Nanobody variants against a Rubritalea gamma-glutamylcyclotransferase family protein

The target was a gamma-glutamylcyclotransferase family protein from Rubritalea, possibly a single domain of it: MFEVFVYGSLRQGASNSFRMAGAELLGPGVVSGRLYRVDWYPGIKLSNDRDDASEVIGEVYRIGDSMMAALDEYEGGEYQKKSVQVRKCENCDQAIVWEYLPATEELELIESGDWMDAESP

The starting nanobody (VHH), numbered sequentially along the chain: EVQLVESGGGVVQPGGSLRLSCVASRIDVRDSYMAWYRQTPGNQRDWLATITDSGRKNYADSVKGRFTVSRDNAKNTVYLQMNSLRPEDTALYYCRDLLTGYWGQGTLVTVSS

Predicted structure:
Amino acid sequence: MFEVFVYGSLRQGASNSFRMAGAELLGPGVVSGRLYRVDWYPGIKLSNDRDDASEVIGEVYRIGDSMMAALDEYEGGEYQKKSVQVRKCENCDQAIVWEYLPATEELELIESGDWMDAESP
Amino acid sequence: EVQLVESGGGVVQPGGSLRLSCVASRIDVRDSYMAWYRQTPGNQRDWLATITDSGRKNYADSVKGRFTVSRDNAKNTVYLQMNSLRPEDTALYYCRDLLTGYWGQGTLVTVSS
């Protein structure tokens, strides 16, 4: 079993939330990082700079091996799994996140840190 | 269930000020990420400001320098101080608890000459 932090298209109410069907939702969570609009989907850049207090809102799920493999395939080669500290999740303080690898300098910053504020209908 | 009740909306002239309040129930605003949004008819809700559990404040560029978010933990209330109001600030203003996703019912602000 794995704890995963989802912050984009996999979130409840988002365009690909069906991919989390059957997973155990542990609750909301907050991760240190910056959230960017890649396209119809976002990418997180994790923060390791103590001067950058930016935070990203998401949700934590507990998933099994088969769903982990499916999500890896869905995220594809532009994302890499990282272990991160998660705040404000009652039952989980660490999770796996898919961090966006390409450069973000030309991408729109999602100022609120919440993809649900940026996702178009 | 979380309940958020906004108040303080009204009619104000351009250049004027208003302070909005959001009283929360069933959550402790001190432990959550509380945010303000606004919406005009036919448009999506726009994020304006967040106050985090540590008290850090973040603002959309469109309102930086004019709007200030704050809270009173003893009253379990979040505020939005709106200064230098413009006609384009006319909207229905909402409070939201980002961790639970609950919205308030909104309070109307009208800025008219």
């Amino acid at each position: 079993m794995f704890e995963v932090f989802v912050y984009g298209s996999l979130r409840q109410g988002a365009s690909n939330s069906f991919r989390m069907a059957g997973a155990e939702l542990l609750g909301p969570g907050v991760v240190s990082g910056r959230l960017y609009r890649v396209d119809w989907y976002p990418g997180i850049k994790l923060s390791n700079d103590r001067d950058d207090a930016s935070e990203v809102i998401g949700e934590v799920y507990r998933i099994g091996d088969s769903m982990m493999a499916a999500l890896d395939e869905y995220e594809g080669g532009e994302y890499q799994k990282k272990s991160v500290q998660v705040r404000k999740c009652e039952n989980c303080d660490q999770a796996i996140v898919w961090e966006y690898l390409p450069a973000t300098e030309e991408l729109e910053l999602i100022e609120s840190g919440d993809w649900m504020d940026a996702e178009s209908p | 269930e979380v309940q958020l009740v906004e108040s303080g909306g009204g009619v104000v002239q351009p250049g004027g000020s208003l302070r909005l309040s959001c009283v929360a129930s069933r959550i402790d605003v001190r432990d959550s990420y509380m945010a303000w949004y606004r919406q005009t008819p036919g448009n999506q809700r726009d994020w304006l400001a967040t106050i985090t559990d540590s008290g850090r404040k973040n603002y959309a560029d469109s309102v930086k320098g004019r709007f200030t978010v704050s809270r009173d933990n003893a009253k379990n209330t979040v505020y939005l101080q709106m200064n230098s109001l413009r006609p384009e600030d006319t909207a229905l203003y909402y409070c939201r608890d980002l961790l639970t996703g609950y919205w308030g019912q909104g309070t109307l602000v009208t800025v008219s000459s």

None of these binders was made or assayed, and all structures and binding effects are predictions.

The first variant, D31G in CDR1, was predicted to destabilize the complex relative to the starting design. D31 had hydrogen-bonded to target K88 through its backbone, and the variant could not be placed reliably on the target. Glycine keeps that backbone, so the cost may have come from a more flexible loop or the loss of negative charge near the lysine.

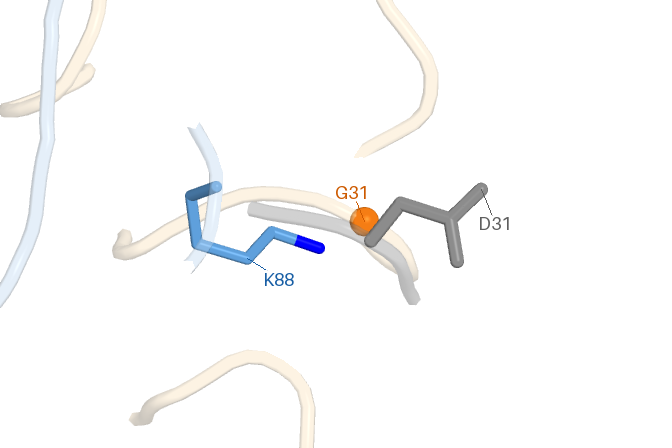
Close-up of D31G and target K88, with the old side chain in gray, the new one in orange and target residues in blue. Only one of the repeated predictions is pictured each time, with dashes for its possible hydrogen bonds; the text goes by what most predictions agree on, which may be fewer bonds.

L98F, in CDR3, was also predicted to destabilize the complex. The leucine had only grazed target I57 and D114, and with phenylalanine no dependable binding mode emerged. A broad, rigid ring may have been hard to fit there.

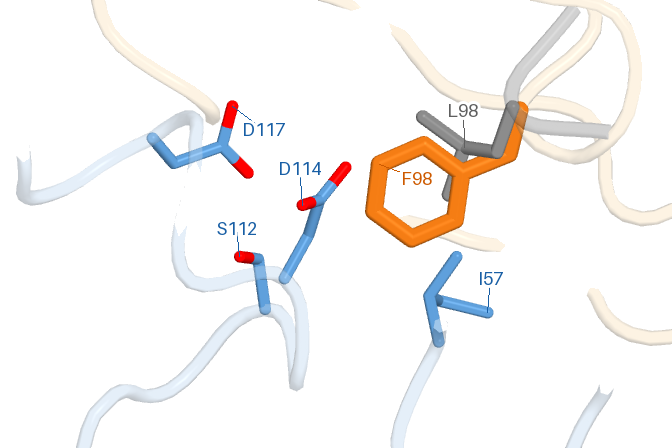
L98F shown with target I57, S112, D114 and D117.

With N58K, in CDR2, the complex was predicted to be strongly stabilized. The asparagine had no consistent contact with the target, whereas the lysine hydrogen-bonded to the backbone of target E111 and S112. Its length and positive charge plausibly suited this acidic loop. The variant became the incumbent.

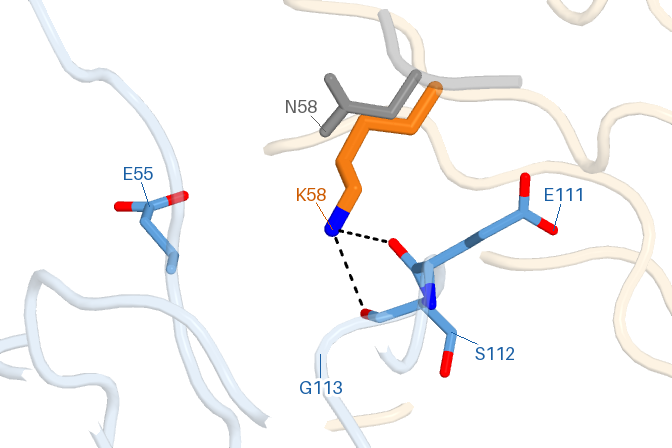
N58K shown with target E55, E111, S112 and G113.

L99D, in CDR3, was predicted to destabilize the complex severely. L99 had rested against target P28 and K88, and the aspartate variant had no well-defined position on the target. Although a lysine lay nearby, a short charged group was probably a poor substitute for leucine's nonpolar surface.

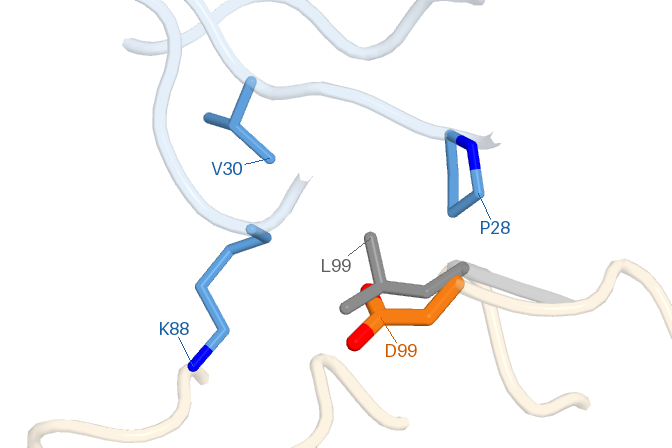
The L99D variant laid onto the earlier design's pose, with target P28, V30 and K88.

Lengthening an acidic CDR2 side chain, D53E, was predicted to destabilize the complex. D53 had packed against target K88 and formed a salt bridge with it, while the glutamate hardly reached it. Binder Y33 also lost its hydrogen bond to target E55 and its packing on I57, and binder K58 lost its bond to the target E111 backbone. Since the charge was unchanged, the extra methylene seemed to have upset the local geometry.

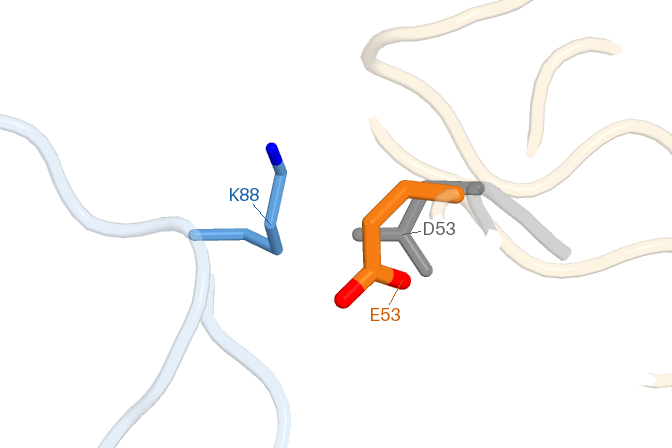
D53E shown with target K88.

For D53Y, the prediction was a large destabilization. The tyrosine still lay against target K88 but could not form the salt bridge. Packing alone apparently did not replace a well-placed carboxylate.

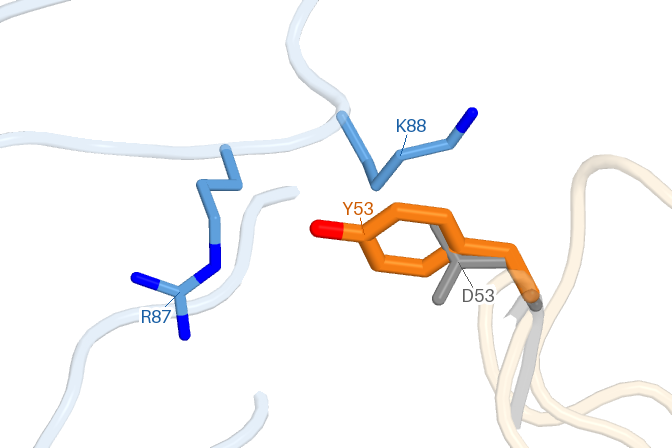
D53Y shown with target R87 and K88.

L98R was predicted to stabilize the complex. In place of leucine's marginal contacts, the arginine packed against target S112, hydrogen-bonded to its backbone and formed a salt bridge with target D117. CDR2 contacts shifted too: binder K58 left the backbone of target E111 and S112 and took over the hydrogen bond to the target A53 backbone from binder R56. The new polar contacts may have accounted for the gain, and N58K+L98R became the incumbent.

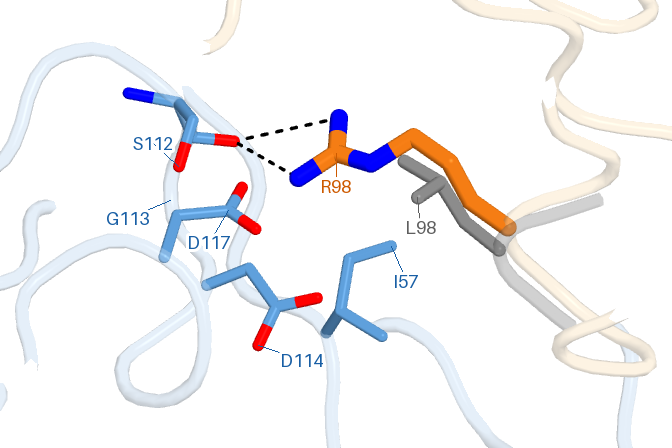
L98R shown with target I57, S112, G113, D114 and D117.

K58Y was predicted to destabilize the complex sharply. In this incumbent, K58 bonded to the backbone of target A53 and formed a salt bridge with target E55. Tyrosine kept the backbone bond but not the salt bridge. The lost charge may have contributed, as may the difficulty of accommodating a bulky ring.

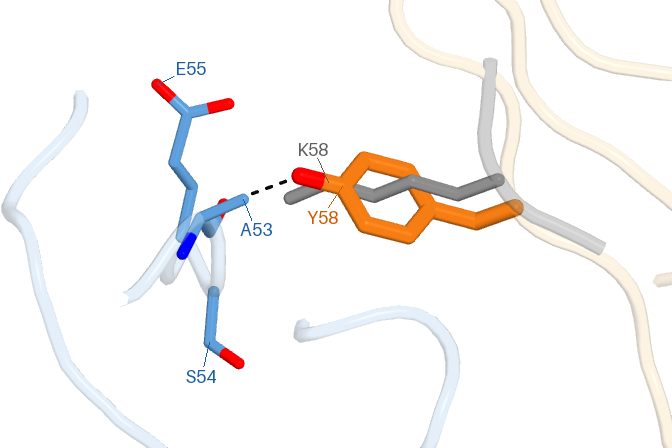
K58Y shown with target A53, S54 and E55.

A large destabilization was likewise predicted for L99Y. The leucine had packed against target K88, and with tyrosine the binder's placement became uncertain. Together with L99D, this suggested that the site preferred a medium-sized aliphatic side chain to a charged or larger aromatic one.

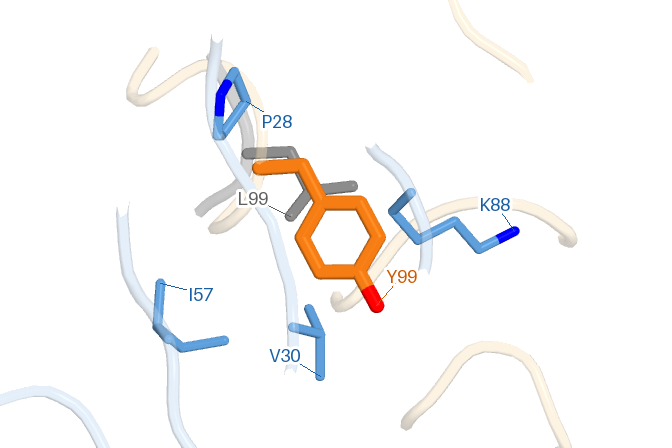
L99Y shown with target P28, V30, I57 and K88.

R98V was predicted to stabilize the complex further. Valine gave up the arginine's contacts with target S112 and D117 and packed against I57, on a target strand. Binder Y33 gained a hydrogen bond to target R87, binder D53 a salt bridge with the same arginine, and framework W47 packing against target D117. Meanwhile, binder K58 lost its bond to the target A53 backbone, and framework D61 lost its backbone bond to target E111. A compact side chain may have let the surrounding interface settle more closely, outweighing arginine's polar contacts. N58K+L98V became the incumbent.

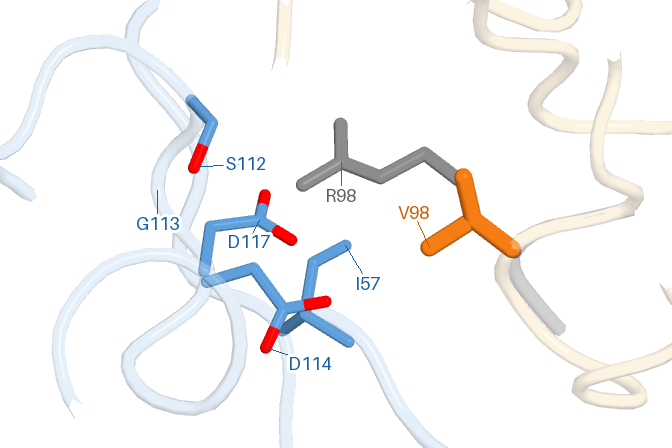
R98V shown with target I57, S112, G113, D114 and D117.

D53Q was predicted to destabilize the complex greatly. The aspartate now formed salt bridges with both target R87 and K88, and the neutral amide left the binder without a credible docked position. The substitutions at this site suggested that both charge and length mattered, with loss of charge the more costly.

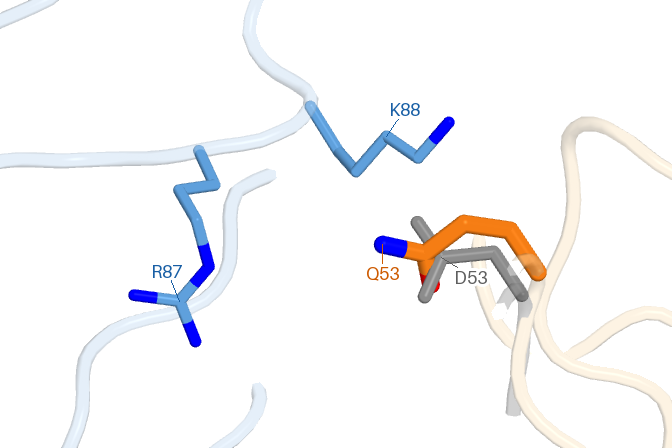
D53Q shown with target R87 and K88.

R56Q, in CDR2, left the predicted stability essentially unchanged. Glutamine packed against target A53 just as arginine had, although binder R96 in CDR3 lost its salt bridge with target D114. The charge at position 56 appeared dispensable in this background, and the incumbent was retained.

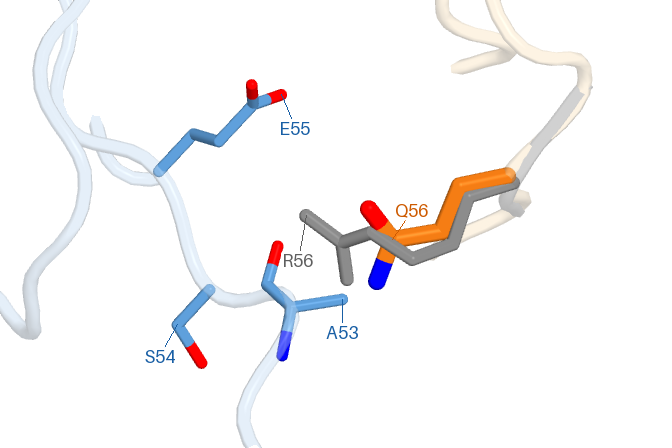
R56Q shown with target A53, S54 and E55.

D31E was predicted neither to stabilize nor to destabilize the complex appreciably. The glutamate kept the backbone hydrogen bond to target K88 and added a salt bridge with it, while binder L99 lost its packing against target V30. These changes may have offset each other, or an exposed salt bridge may have been worth little. The mutation was not carried forward.

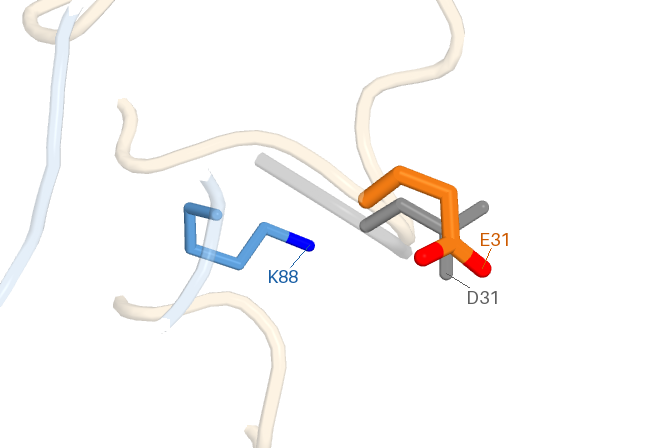
D31E shown with target K88.

The CDR1 mutation Y33L was predicted to destabilize the complex. The tyrosine had packed against target V30, E55, I57 and K88 and hydrogen-bonded to E55 and R87. Leucine made only glancing contact with V30 and I57, and a new salt bridge between binder K58 and target E55 did not make up the difference. Both the ring's reach and its hydroxyl probably mattered.

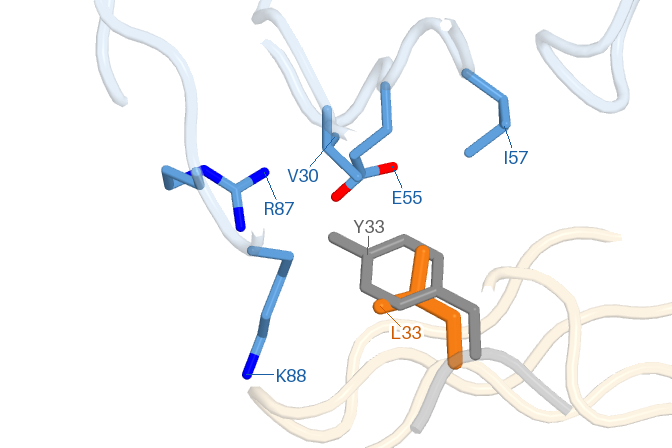
Y33L shown with target V30, E55, I57, R87 and K88.

The reversion K58N had little effect on the predicted stability of the complex. The lysine had been packing against target S112 and bonding to its backbone, whereas the asparagine merely brushed target E111. The contacts did not explain why losing lysine cost so little when introducing it had helped so much. Its benefit seemed to depend on the background, which now included V98. The incumbent kept K58.

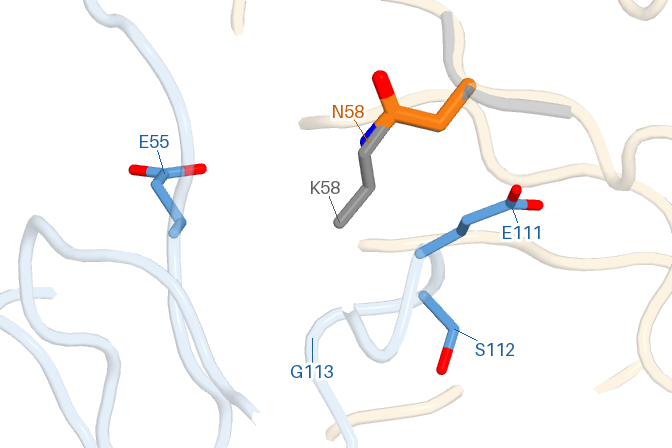
K58N shown with target E55, E111, S112 and G113.

Y33K was predicted to destabilize the complex heavily. The tyrosine's packing and hydrogen bonds gave way to a model with no trustworthy binding orientation. Lysine might in principle have paired with target E55, but it lacked a ring to cover target V30 and I57 and would have brought positive charge near target R87 and K88.

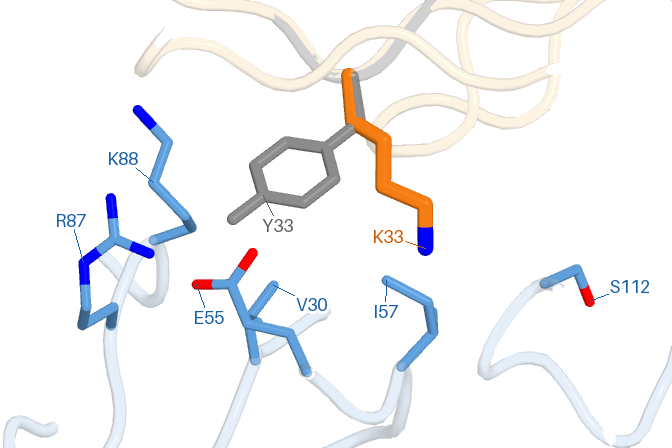
The Y33K variant laid onto the earlier design's pose, with target V30, E55, I57, R87, K88 and S112.

The best design overall was N58K+L98V, which had a confidently modelled interface and was predicted to form a much more stable complex than the starting nanobody: EVQLVESGGGVVQPGGSLRLSCVASRIDVRDSYMAWYRQTPGNQRDWLATITDSGRKKYADSVKGRFTVSRDNAKNTVYLQMNSLRPEDTALYYCRDVLTGYWGQGTLVTVSS

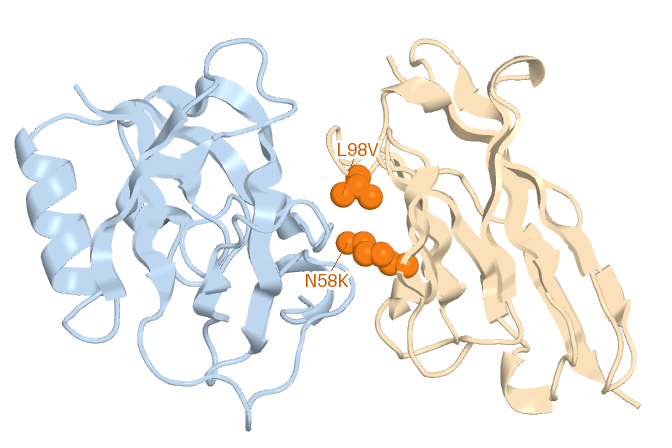
The whole final complex, with the target in pale blue, the binder in pale orange and the side chains that differ from the start as orange spheres.

Taken together, the predictions favored a binder that covered the target's nonpolar strand residues P28, V30 and I57 and matched the charges around them. On the binder, this meant tyrosine at 33, whose ring packed on that surface while it hydrogen-bonded to target E55 and R87, and leucine at 99. Position 98 did best with a small branched valine against target I57, although arginine also improved on leucine. Position 53 called for the short carboxylate of aspartate, facing target R87 and K88.

The target's acidic C-terminal region was met by binder R96, which paired with target D114 and D117, and by the framework: Y37 bonded to target D117, W47 packed on target E111, S112 and D117, and Q44 bonded to target S120. These binder residues were never mutated, so their importance was inferred from contacts alone. Lysine was favored at binder position 58, though asparagine did about as well once V98 was present. Position 31 accepted either acidic residue, and position 56 accepted glutamine.

The predictions argued against glycine at binder position 31, leucine or lysine at 33, a longer or uncharged side chain at 53, aspartate at 99, and the aromatic rings tried at 58, 98 and 99. An added salt bridge did not reliably improve predicted stability, and fit with the rest of the interface appeared to matter more.